# Recognition of a DUF4019 domain by a nanobody

A site built from both helices and strands asks for two kinds of chemistry at once. Nonpolar side chains need a close-fitting cover, while polar groups need hydrogen-bond partners to replace the water they lose. A nanobody meets this problem on its target here, a bacterial DUF4019 domain-containing protein.

Target sequence: MLIAGMFVLAGCSAGKDLPLAEQGVTDFHKKLDAGQFDALYAAAGDDLKRSATAATWDQLLAAVHRKLGAFKSGSSAGWNDNFTPSGHFLYLNYASDYERGKAQENFAFRITGGKALLVGYHVNSDALILN

Starting nanobody: QVQLQESGGGLVQPGGSLRLSCAASGLTSSIQAYGWFRQAPGKEREFVAMIYLLIDSTDYADSVKGRFTISRDNGKNTVYLQMDSLKPEDTAVYYCAASKRVIAAPRVPGNYDSWGQGTQVTVSS

Every structure and every effect on binding comes from computational prediction, not measurement. Residues are numbered sequentially along each chain, without an antibody numbering scheme. Each mutant is made from the running best, initially the starting nanobody, and compared with it.

## 1. Y52M

Binder Y52, in CDR2, lies against T56 and L60 on a target helix. With Y52M, the binder may well bind about as before, by prediction, and the substitution is not kept. Methionine retains the contact with L60 but not T56, which suggests that the aromatic ring is dispensable.

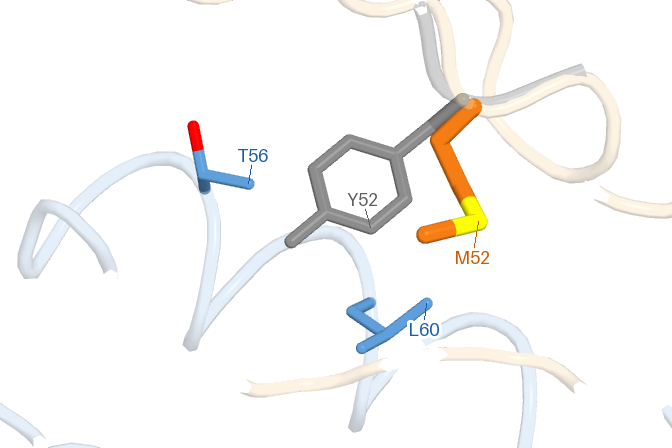
Y52M beside target T56 and L60, with the old side chain gray, the new one orange and target residues blue. In every panel, a dashed line is a polar contact in that particular model; a bond that most other predictions lack is treated as absent in the text.

## 2. A105V

Binder A105, in CDR3, only grazes target S51 and V119. A105V is predicted to make the nanobody bind better, and this mutant becomes the running best. Valine rests against target L48 and S51, its added methyl groups probably filling space that alanine leaves open.

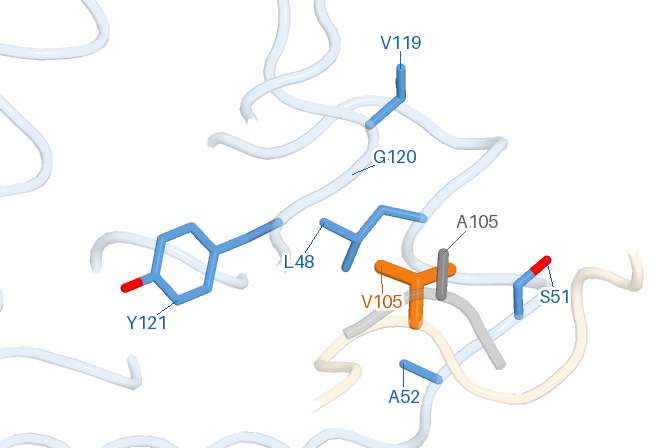
A105V near target L48, S51 and V119.

## 3. D59S, A104H and V108H

Binder A104 sits against target W57 and Y121 and shares a backbone hydrogen bond with Y121. Binder D59 and V108 brush target T53 and S51, respectively. Carrying these substitutions, the binder is impaired in predicted binding relative to the running best. No reliable pose emerges. Histidine may be too bulky beside W57, although its effect is not isolated.

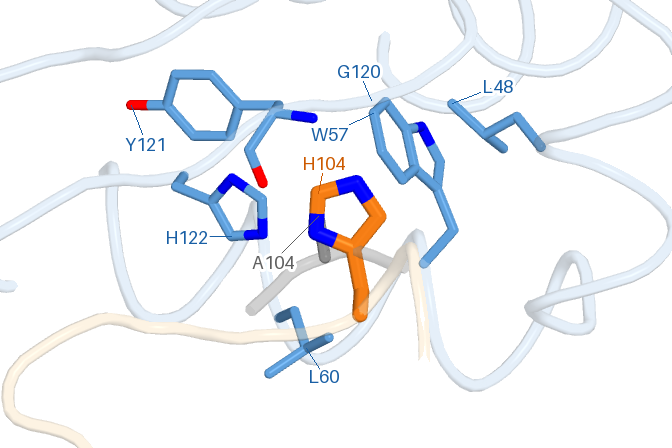
A104H near target W57, L60 and Y121.

## 4. I103G

Binder I103 leans on H122 in a target strand. With I103G, the binder is expected to bind far less avidly, and it cannot be placed with confidence. Glycine removes the side chain and frees the backbone, either of which could unsettle CDR3 in this particular sequence.

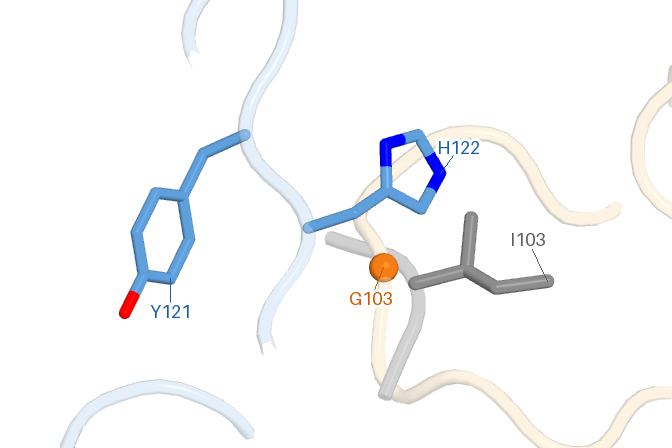
I103G beside target Y121 and H122.

## 5. Q32M, R101K and R107L

Binder R101 hydrogen-bonds to target N106 and lies along H122 and V123. Binder R107 meets target S51, while binder Q32 skims target L128 and I129. Together, the substitutions make the modelled binding worse. M32 and L107 preserve their predecessors' contacts, but K101 keeps only H122. The shorter reach of lysine and its lack of a guanidinium group are plausible causes, though the other changes may contribute.

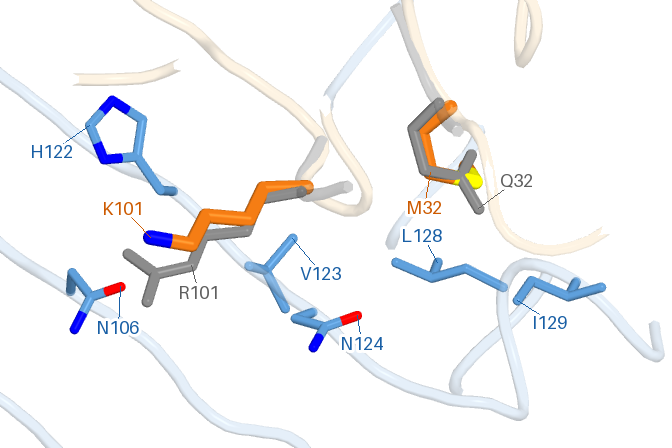
R101K and Q32M with target N106, H122, V123, L128 and I129.

## 6. I55V, V105N and P106E

Binder I55 covers target Q59 and L60, binder V105 meets target L48 and S51, and binder P106 rests on target A52. Carrying these changes, the binder is greatly impaired in predicted binding. There is no dependable pose to interpret. Trimming one nonpolar side chain while making two others polar may sacrifice too much packing.

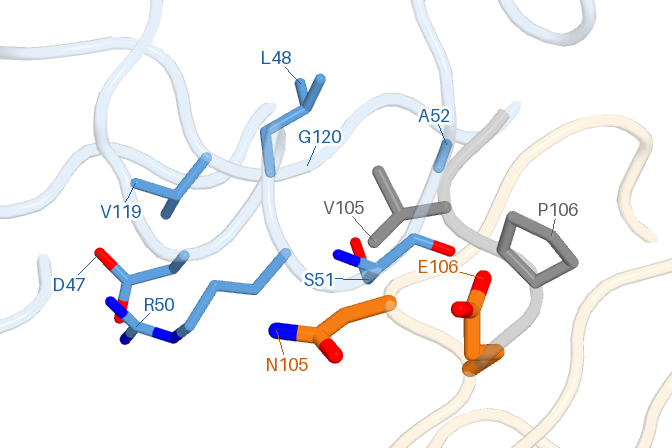
V105N and P106E near target D47, L48, S51 and A52.

## 7. Y52G, R101N and A104G

Binder Y52 contacts target T56 and L60, binder R101 reaches target N106, H122 and V123, and binder A104 fits against target W57 and Y121. With all three shortened, the binder is expected to bind far less avidly. Its placement is uncertain, but simultaneous loss of contact with helix and strand is a reasonable inference.

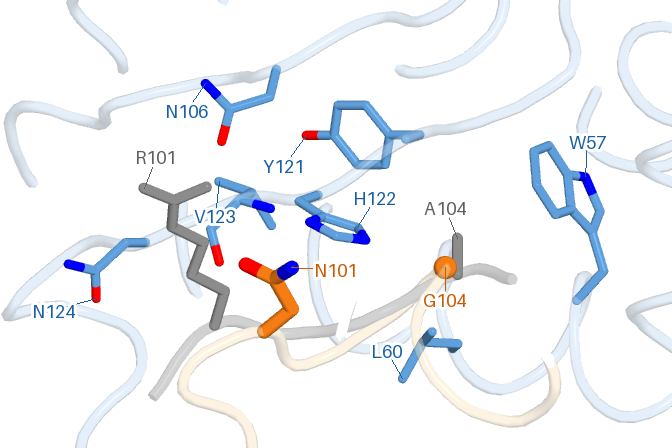
R101N and A104G, with the mutant laid onto the earlier design's pose, near target W57, N106 and Y121.

## 8. V108A

Binder V108 makes only glancing contact with target S51. V108A is computed to make the nanobody bind worse. Alanine has no lasting target contact, and binder V102 loses its packing against target L60. The larger side chain may therefore help indirectly, by supporting the shape of CDR3.

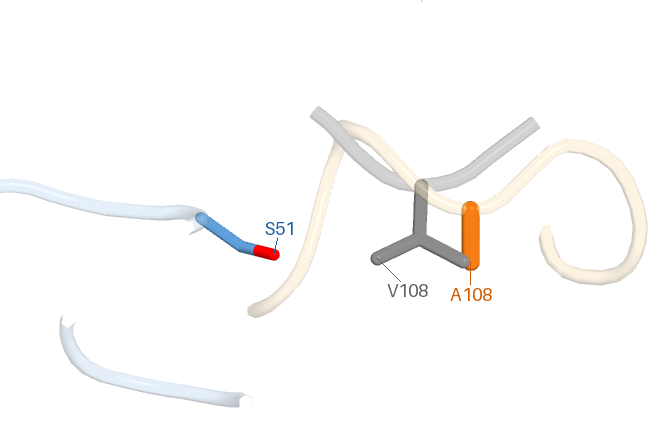
V108A beside target S51.

## 9. I103T, V105N and P106Q

Binder I103 rests on target H122, binder V105 on target L48 and S51, and binder P106 on target A52. Carrying three polar replacements, the binder is essentially unchanged in predicted binding, and the running best stands.

T103 hydrogen-bonds to H122 while still lying against it. N105 bonds to S51 and the backbone of target V119 and Y121, and Q106 grazes S51. Binder D59 gains packing on target T56, but binder Y52, I55 and A104 lose theirs on target T56, L60 and Y121, respectively. The new hydrogen bonds seem to offset the lost packing without surpassing it.

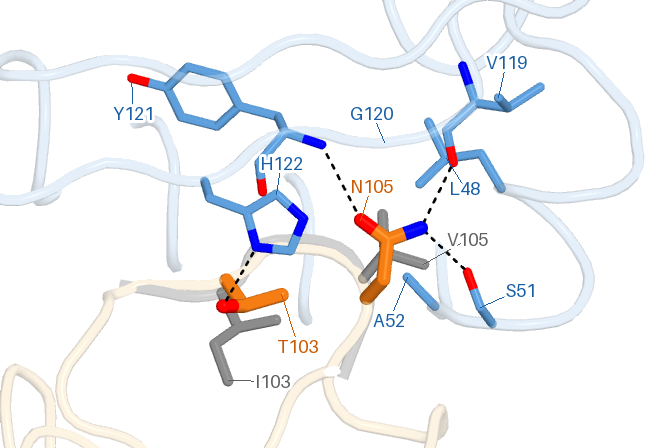
V105N and I103T with target S51, V119, Y121 and H122.

## 10. P106L

Binder P106 sits against target A52. With P106L, the prediction is that the binder binds much as before, so proline stays. The pose changes, with leucine lying on target H122 and its backbone hydrogen-bonding to target N124. This appears to be an alternative arrangement of similar quality, and says little about leucine in the original pose.

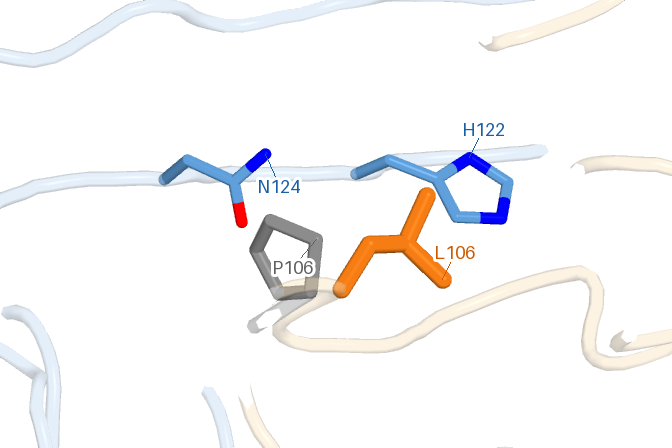
P106L, with the old binder laid onto the new pose, beside target H122 and N124.

## 11. Y52R, L54V and P106I

Binder Y52 meets target T56 and L60, binder L54 covers target A63 and K67, and binder P106 touches target A52. This combination makes predicted binding far worse, and no trustworthy pose results. The β-branched replacements may fit their loops poorly, and valine may fall short of the helix, but no single substitution can be blamed.

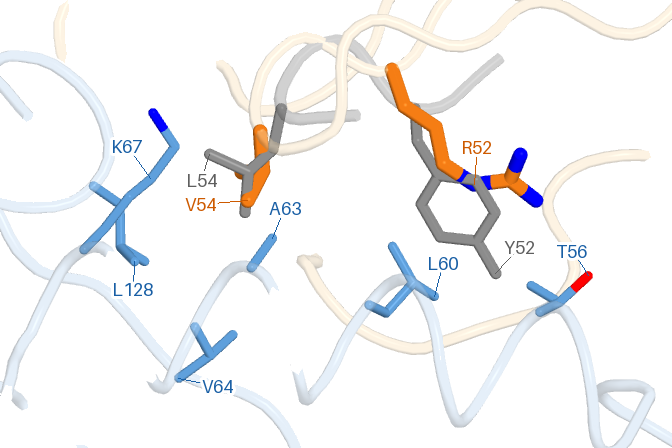
L54V and Y52R along target T56, L60, A63 and K67.

## 12. L54I, I103L and A104G

Binder L54 adjoins target A63 and K67, binder I103 target H122, and binder A104 target W57 and Y121. Carrying these substitutions, the binder is severely impaired in computed binding, with no well-defined pose. Only a methyl group is removed and two side chains are rebranched, so exact shape may matter more than overall hydrophobicity.

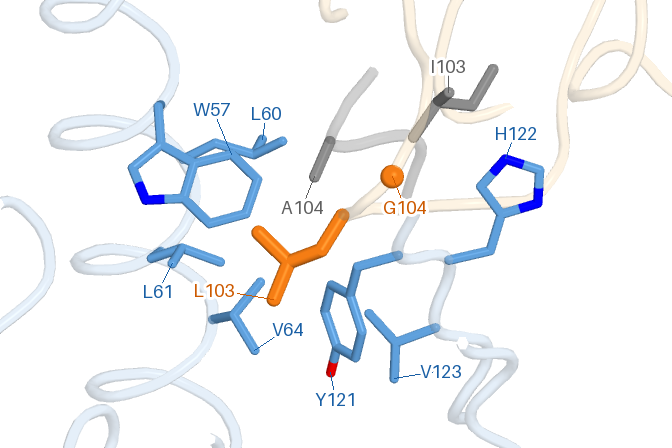
A104G and I103L, with the mutant laid onto the earlier design's pose, near target W57, Y121 and H122.

## 13. I55V, T58L and N111L

Binder I55 lies on target Q59 and L60, binder T58 has no persistent partner, and binder N111 touches and hydrogen-bonds to target H122. With these changes, the binder is expected to bind less avidly. V55 keeps the same neighbours, L58 brushes target T56, and L111 meets H122 without the hydrogen bond. That missing bond is a possible, though unisolated, cause.

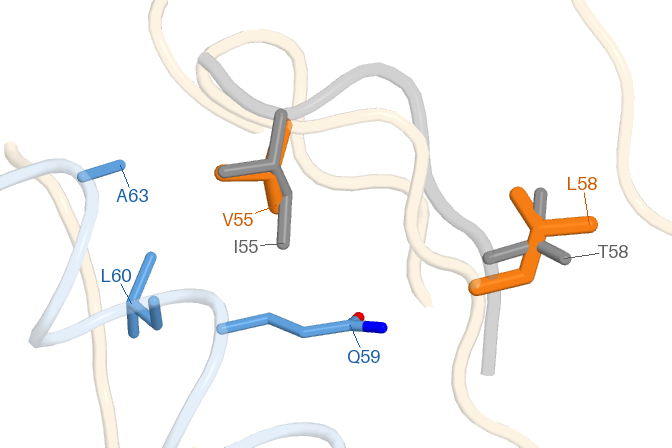
I55V and T58L near target Q59, L60 and A63.

## 14. S30R, Y52R and I103G

Binder S30, in CDR1, has no stable target contact. Binder Y52 rests on target T56 and L60, and binder I103 on target H122. Together, the substitutions make predicted binding far better, and all three enter the running best.

R30 forms a salt bridge with target D126 and lies against I129, while R52 and G103 touch the target only lightly. The backbone of binder V105 gains a hydrogen bond to H122. Binder V102, A104 and V105 lose packing on target V123, Y121 and L48, respectively.

The new charge pair is an attractive explanation, but S30R is never tested alone. I103G, so damaging by itself in mutant 4, may here let CDR3 settle differently against the strand. Its effect evidently depends on the surrounding sequence.

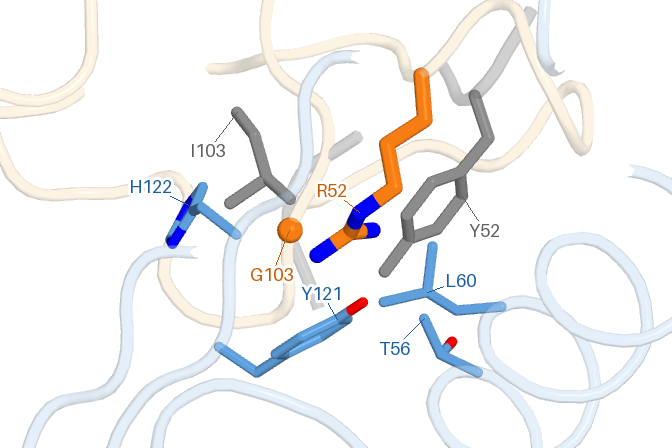
I103G and Y52R with target T56, L60, Y121 and H122.

## 15. P106G, V108L and G110E

Binder P106 now only skims target S51, and binder V108 and G110 have no regular target partners. Carrying these substitutions, the binder is improved in predicted binding and becomes the running best. None of the new residues holds a target contact. Binder A104 loses its backbone bond to target Y121, and binder V105 and N111 stop packing against target H122. The contacts do not explain the gain.

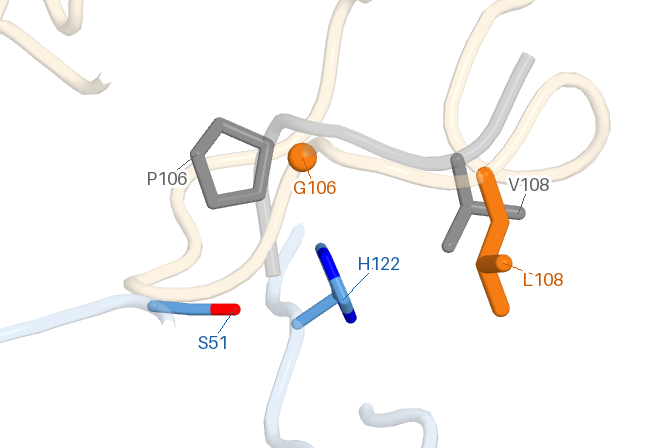
P106G and V108L near target S51 and H122.

## 16. D59P

Binder D59, in CDR2, now lightly touches target S51. With D59P, the binder is expected to bind far less avidly, and aspartate is retained. Proline makes no sustained target contact, although binder A104 regains its backbone bond to target Y121. The cause may lie within the nanobody, where proline restricts the backbone and removes an amide hydrogen.

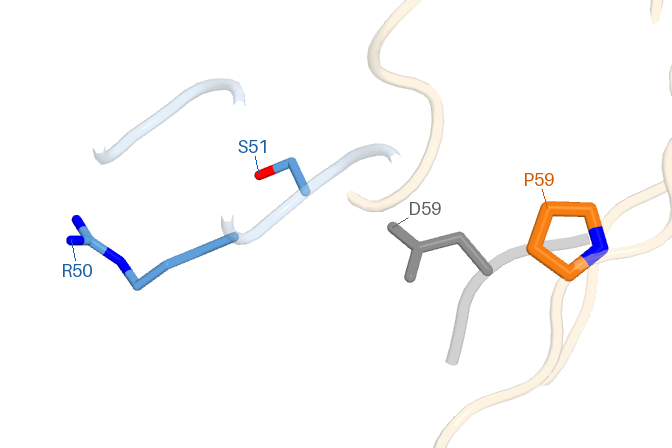
D59P near target R50 and S51.

## What the target asks of a binder

The best design overall is mutant 15, predicted to bind far better than the starting nanobody. It carries S30R, Y52R, I103G, A105V, P106G, V108L and G110E.

Final sequence: QVQLQESGGGLVQPGGSLRLSCAASGLTSRIQAYGWFRQAPGKEREFVAMIRLLIDSTDYADSVKGRFTISRDNGKNTVYLQMDSLKPEDTAVYYCAASKRVGAVGRLPENYDSWGQGTQVTVSS

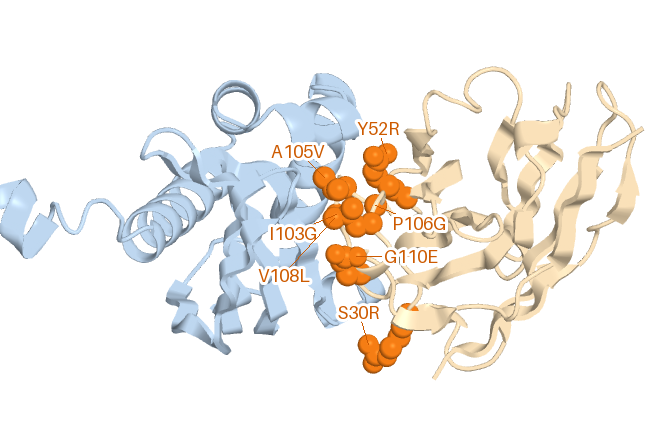
The final complex, with the target pale blue, the binder pale orange and side chains that differ from the start as orange spheres.

The predictions favor aliphatic cover for the target helices: binder L54 on target A63 and K67, binder I55 on target Q59 and L60, and binder V102 on L60. They also favor a small alanine at binder position 104 against target W57, and valine over alanine at 105 beside target S51.

Polar partners complete the modelled interface. Binder R101 hydrogen-bonds to target N106, and the backbones of binder V102 and V105 bond to target V123 and H122, respectively. An arginine at binder position 30 pairs with target D126, though its benefit is seen only alongside R52 and G103.

The predictions disfavor proline at binder position 59, alanine at 108, and glycine at 103 introduced alone. Combinations that replace binder L54, I55, R101 or A104 also fare poorly, so these side chains are best preserved, even though their separate contributions are unresolved.